A binder for this site must cover nonpolar side chains while also satisfying the polar groups around them. The target, a barstar (barnase inhibitor) domain-containing protein from Paenibacillus, presents hydrophobic residues on its strands and loops, alongside an acidic helix and a loop rich in hydrogen-bonding groups. All structures and outcomes described here are computed from a structural model, so they are plausible but untested by experiment.

Target sequence: MPVHEFVIENRSDVENSSYLTYTRDSNGDLYREGLIVIEYTSIDDEFIEYINDSLNWISTWNPSTEQNGMGLNHIGVTLIDGSNLITFKGIIQSWADMLKYAPQKIILNRSYCILKSDLLKKLGKLVHLIERAEIETKCILHLGI

Starting binder, a 71-residue minibinder: GFHVTIRVAADGTGAVKQLESWARTRSGYQAEVRVEPEGDKLRITFIVKDPSEDLQEVLVRHLRRLEERYN

Backbone model:
Amino acid sequence: MPVHEFVIENRSDVENSSYLTYTRDSNGDLYREGLIVIEYTSIDDEFIEYINDSLNWISTWNPSTEQNGMGLNHIGVTLIDGSNLITFKGIIQSWADMLKYAPQKIILNRSYCILKSDLLKKLGKLVHLIERAEIETKCILHLGI
Amino acid sequence: GFHVTIRVAADGTGAVKQLESWARTRSGYQAEVRVEPEGDKLRITFIVKDPSEDLQEVLVRHLRRLEERYN
């Protein structure tokens, strides 16, 4: 199952991006180069795709092309910081609130079943990371599939 | 290996930068990006070693969207 990762990072480290390489181990755990433990959460591509129109309301930055844009680069890297973290948090929290009314098993566009409890845990972790980025004046770096 | 070829406008170097940066960021995929001129366009071949069926489908979908953006 392809996933998107969301990592809390310093913007200056992202701007010097030649040093940011990410590797998944055999358990699917994400590390920065040199096996540095990082704080992140993973969201299934099928859920990101399901909510993608709402994610396109977020102003974002593409570190690879050094251009501003809207929404996530699903095959690429996206940076969200500053006031755009507020929009991102609001969108994710709103989906989490709505999903409380979903059945225990949620069927996504491709007939994949996702457990509501697992999805809500991941969304809650994402909200927590966004809040930390706001407080610590950091960014959320999105890693596409 | 698995291959997807997209064609973008000759000035679509943003697509190349994005794919090359992604391949480095996601080194575990062992991805390769090949770029060749093709008339007034760029032909970009994206190669991934032994992707799962789910990854193949998702790659094709998003690479076609990238092609639409930069074509």

Two binder helices and a loop meet the target. On helix 1, W22 rests against target I75, G76 and I145. The loop that follows runs beside target Y22, and helix 2 faces target P2, D45 and E49. Each step tests a mutation against the reference, the best design so far, which is initially the starting binder.

Step 1 is R26I, and predicted binding strength is far lower than for the reference. In the binder loop, arginine forms a salt bridge with target E5 and hydrogen bonds to the backbone of L143 and G144, although it lies near the like charge of target R24. Isoleucine only grazes target I145, so it probably gives up these interactions without supplying a useful substitute. R26 stays.

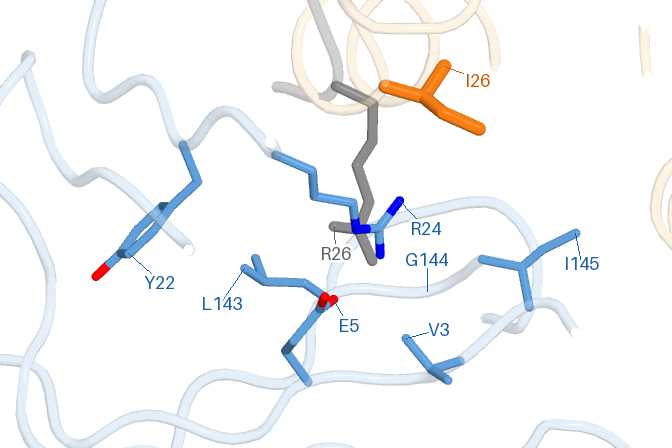
R26I near target E5, R24, L143, G144 and I145, with the old side chain in gray, the new one in orange and target residues in blue. Each close-up shows one of several predicted models, with close polar atoms joined by dashes; the text follows the consensus of the predictions, so the two can differ.

Step 2 tests R65N, which on this prediction would make binding weaker. R65 on helix 2 pairs with target E49, whereas the shorter, neutral asparagine finds no lasting partner. Binder H62 now touches E49, but this apparently does not replace the salt bridge. The reference is unchanged.

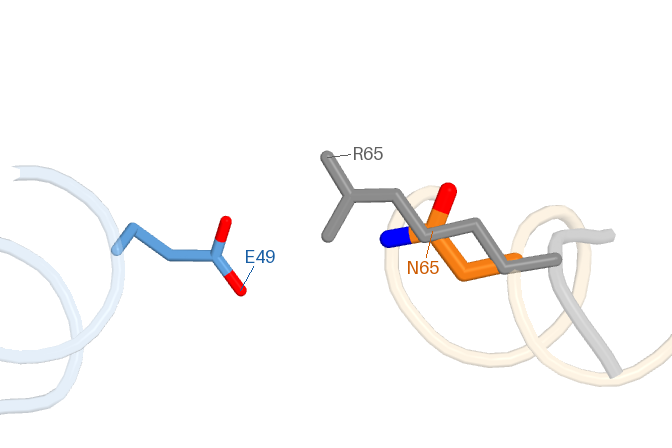
R65N and target E49.

In step 3, the model suggests that D54K leaves affinity about where it was. The aspartate on helix 2 only brushes target M1 and P2, while lysine lies against M1 and forms a salt bridge with target E46. Binder T25, Y29 and V58 lose contacts, which may cancel the gain. D54 is retained.

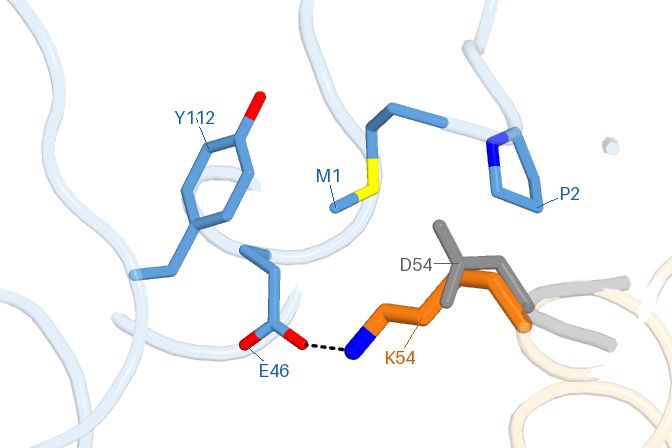
D54K with target M1, P2 and E46.

With S21Q introduced in step 4, the computed affinity rises. Serine on helix 1 scarcely reaches target S64, but glutamine packs against both S64 and V77. Binder K17 and H62 also gain contacts, with target S64 and E49 respectively. Fuller packing is the likely benefit, and the S21Q variant becomes the reference.

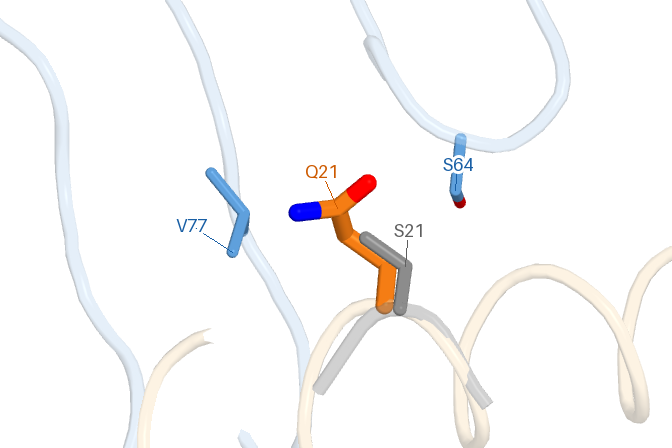
S21Q with target S64 and V77.

With Q21T, in step 5, the binder is expected to rank alongside the reference. Threonine keeps the contact with target S64 but not V77. The contacts just gained by K17 and H62 disappear, while binder T25 gains a backbone hydrogen bond to target Y22. Reaching V77 from this position therefore seems optional. Q21 remains.

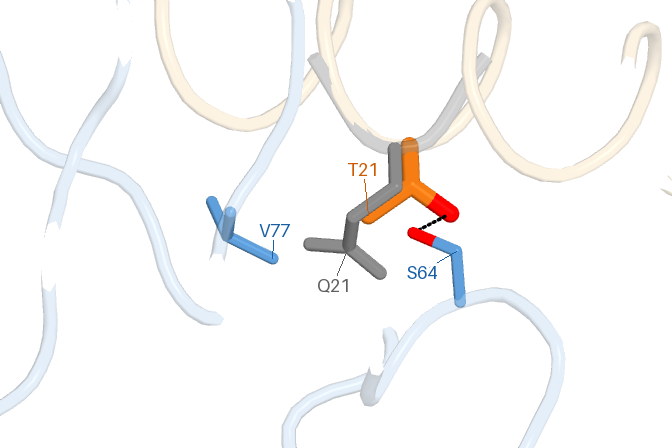
Q21T with target S64 and V77.

Benchmarked against the reference in step 6, K17L ranks about equally for predicted binding. Lysine on helix 1 lies against target S64 and T65. Leucine touches only S64, while binder Q21 and T25 add contacts. The positive charge appears dispensable, but without a gain the mutation is not carried forward.

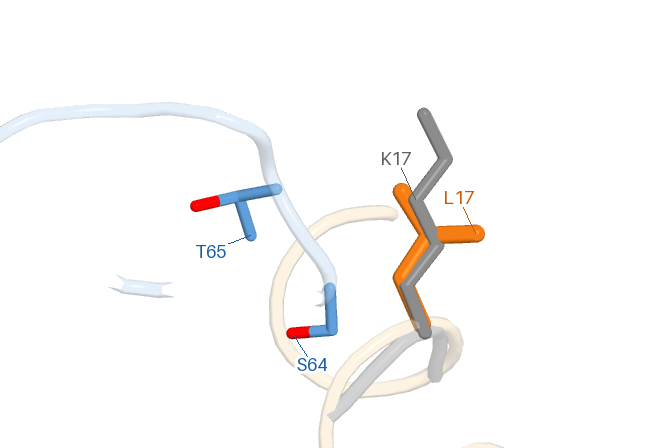
K17L with target S64 and T65.

Step 7 is R26P, and modelled binding strength is higher than for the reference. The arginine's salt bridge and backbone hydrogen bonds are lost, as is its proximity to the positive target R24. Proline instead sits against target Y22. Binder W22 extends its packing to target V77 and L143, and binder Q21 forms a hydrogen bond to target S64. Relief of charge repulsion cannot be the whole explanation, because isoleucine also removes the charge. More likely, the proline ring restricts the loop to a shape that seats its neighbors well. The reference now carries S21Q/R26P.

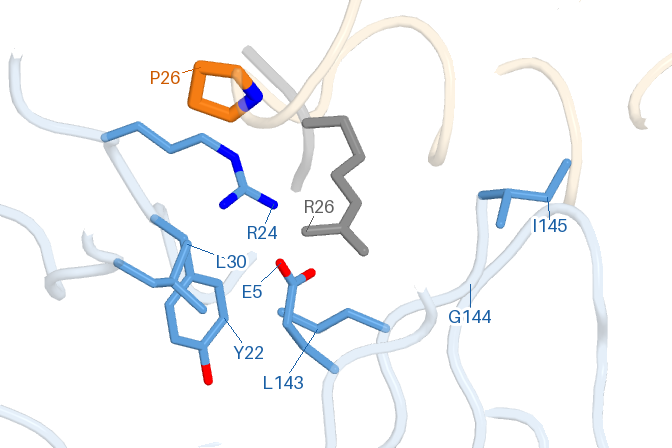
R26P with target E5, Y22, R24 and L143 to I145.

Step 8 tests L55F, which on this prediction would make binding much weaker. Leucine on helix 2 contacts target P2, and phenylalanine reaches both P2 and I145. Despite some gains elsewhere, binder W22 loses target V77 and L143, and binder Y29 loses its hydrogen bond to the I145 backbone. The larger ring may disturb the fit around the target's C-terminus. L55 is kept.

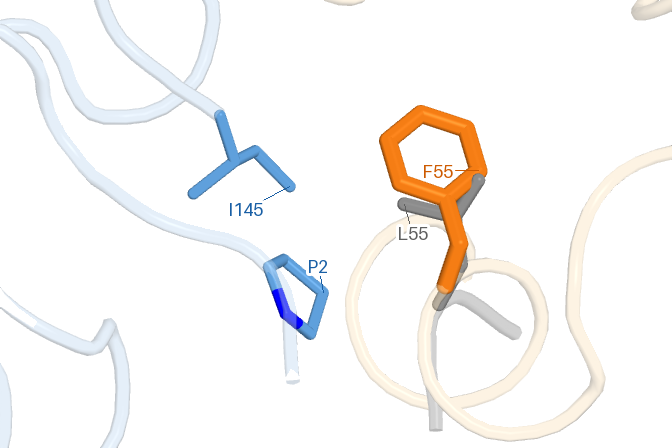
L55F with target P2 and I145.

In step 9, the model suggests that D54A leaves affinity far lower than before. Alanine lacks even the aspartate's glancing contact with target M1 and P2. On helix 1, L19 parts from target I75, W22 from target V77, and Q21 loses its hydrogen bond. The local contacts do not explain so large an effect. The mutation is set aside.

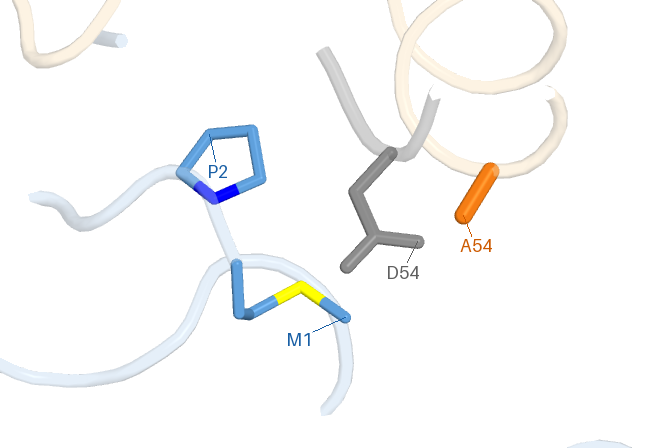
D54A with target M1 and P2.

With D54V introduced in step 10, predicted affinity falls sharply. Valine does pack against target M1, but binder L19 and W22 again lose contacts. Since lysine is tolerated in an earlier reference, while alanine and valine fare badly in this one, the position may prefer a charged side chain of either sign. D54 stays.

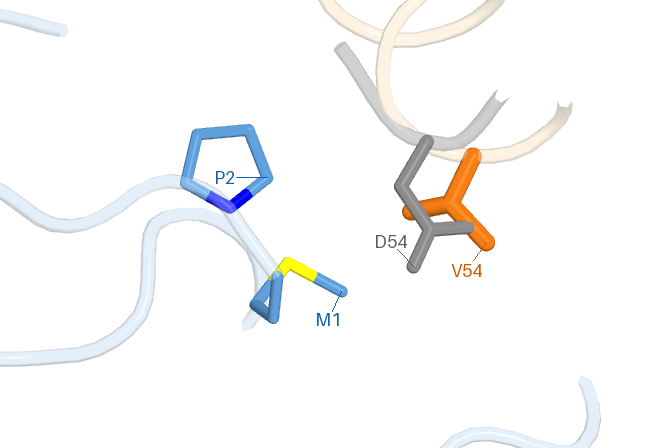
D54V with target M1 and P2.

With V58E, in step 11, the binder is expected to rank far below the reference. Valine on helix 2 fits among target P2, D45 and I145. Glutamate still touches I145 but brings a negative charge close to target D45, E46 and E49, and binder W22 loses part of its packing. Repulsion from the acidic helix is the probable cause, and V58 is retained.

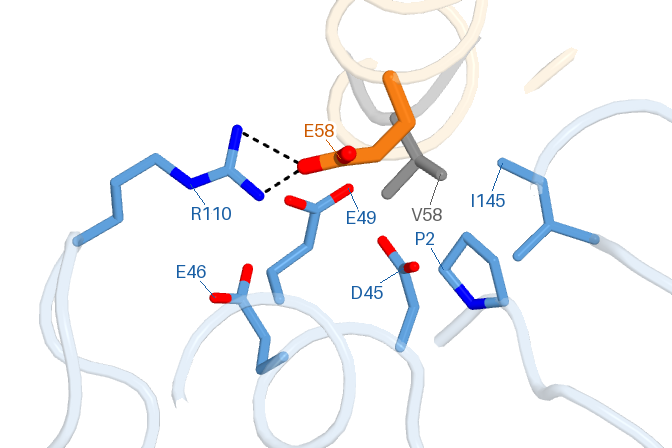
V58E with target P2, D45, E46, E49 and I145.

Benchmarked against the reference in step 12, Q18I ranks much lower for computed binding. Glutamine on helix 1 lies against target N73 and hydrogen bonds to N62 and the I75 backbone. Isoleucine touches target T65 and I75, but its side chain cannot form hydrogen bonds, and binder L19 and Q21 lose contacts too. Nonpolar packing seems a poor replacement for the amide, so Q18 remains.

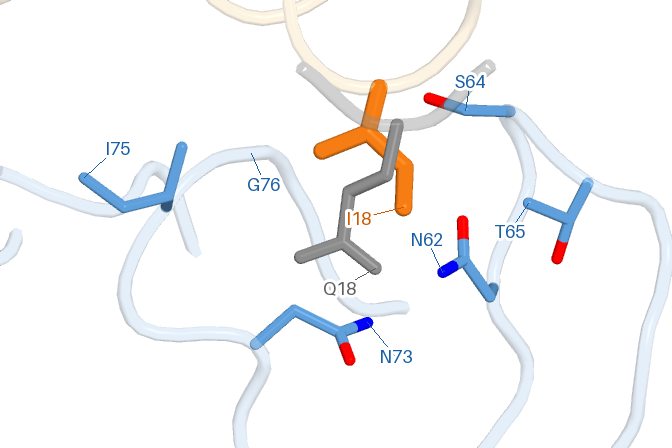
Q18I with target N62, T65, N73 and I75.

Step 13 is Q21N, and predicted binding strength is lower than for the reference. Both amides touch target S64 and hydrogen bond to it, so these contacts leave the difference unexplained. Length alone is an unlikely cause, given the result with threonine. The reference keeps Q21.

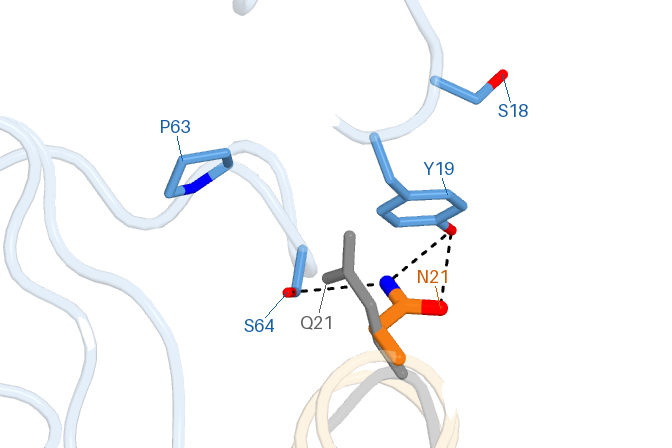
Q21N with target Y19, P63 and S64.

Step 14 tests Y29M, which on this prediction would weaken binding. In the binder loop, tyrosine rests against target I145 and hydrogen bonds to its backbone. Methionine lacks the hydroxyl group and contacts target T23 instead, while binder L19 and W22 lose some packing. Tyrosine probably helps hold the target's C-terminus, and it is retained.

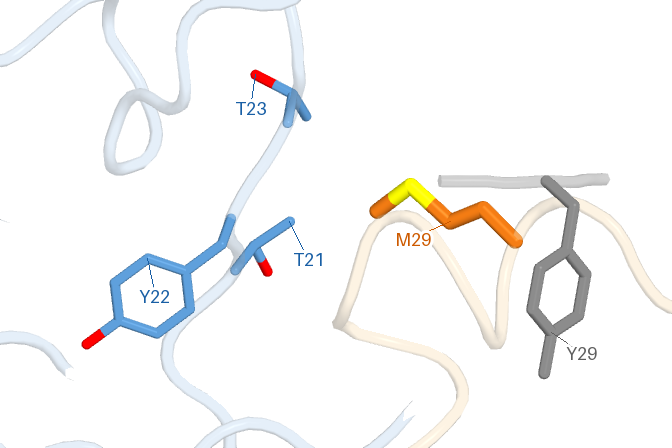
Y29M with target T21, Y22 and T23, with the old binder superimposed on the new pose.

In step 15, the model suggests that Y70R leaves affinity far lower than before. Tyrosine on helix 2 only skims target T65, and arginine makes no persistent contact. Binder W22 loses target V77, L143 and G144, which suggests an indirect effect, although the contacts do not reveal its origin. Y70 stays.

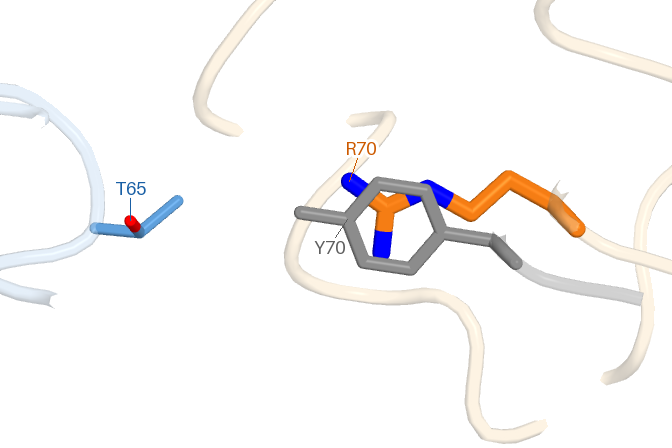
Y70R and target T65.

With K17S introduced in step 16, computed affinity falls steeply. In this reference, lysine makes only marginal contact with target S64 and T65, whereas serine packs against S64, so the contacts do not account for the loss. The earlier tolerance of leucine suggests that side-chain size or helix stability matters, since lysine and leucine both favor helices more than serine does. K17 is kept.

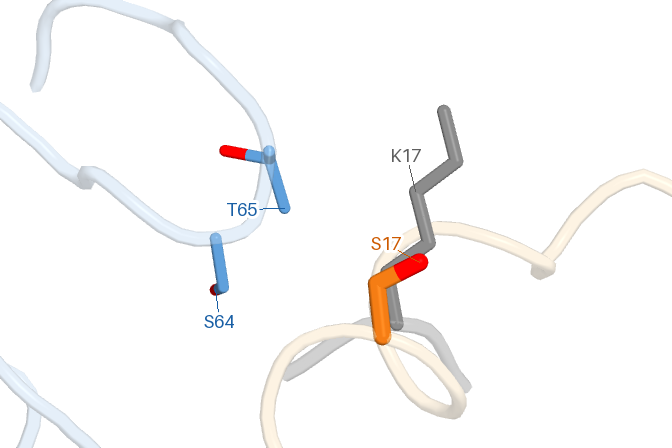
K17S with target S64 and T65.

The best design of the series is the S21Q/R26P variant. It ranks far above the starting binder for predicted binding, and its interface is modelled with confidence.

Final sequence: GFHVTIRVAADGTGAVKQLEQWARTPSGYQAEVRVEPEGDKLRITFIVKDPSEDLQEVLVRHLRRLEERYN

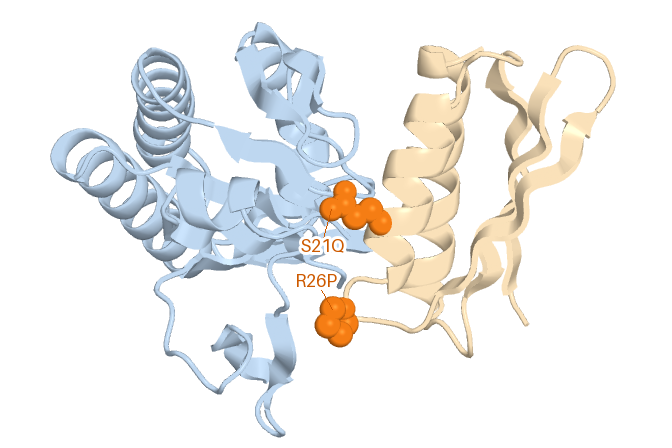
The whole final complex, with the target in pale blue, the binder in pale orange and the S21Q/R26P side chains as orange spheres.

For this target, the predictions favor a nonpolar center surrounded by matched polar groups. Binder W22 covers target I75, V77 and L143 to I145, with binder L19, H62 and L63 also meeting I75, although no step tests these binder positions directly. Helix 1 does best with a hydrogen-bonding glutamine at 18 and with glutamine at 21, where threonine is comparable in the background tested. The binder loop favors proline at 26 against target Y22, and tyrosine at 29 against target I145. Helix 2 favors the aliphatic L55 and V58, with R61 and R65 offering positive charge to the target's acidic helix.

The predictions argue against a negative charge at binder position 58, a bulky ring at 55, isoleucine at 18 or 26, and asparagine at 21 or 65. Binder positions with little direct contact also need care: they favor a charged residue at 54, lysine or leucine over serine at 17, and tyrosine over arginine at 70. Many of the unfavorable mutations also loosen the packing of W22, so a new contact is best judged together with its effect on that central residue.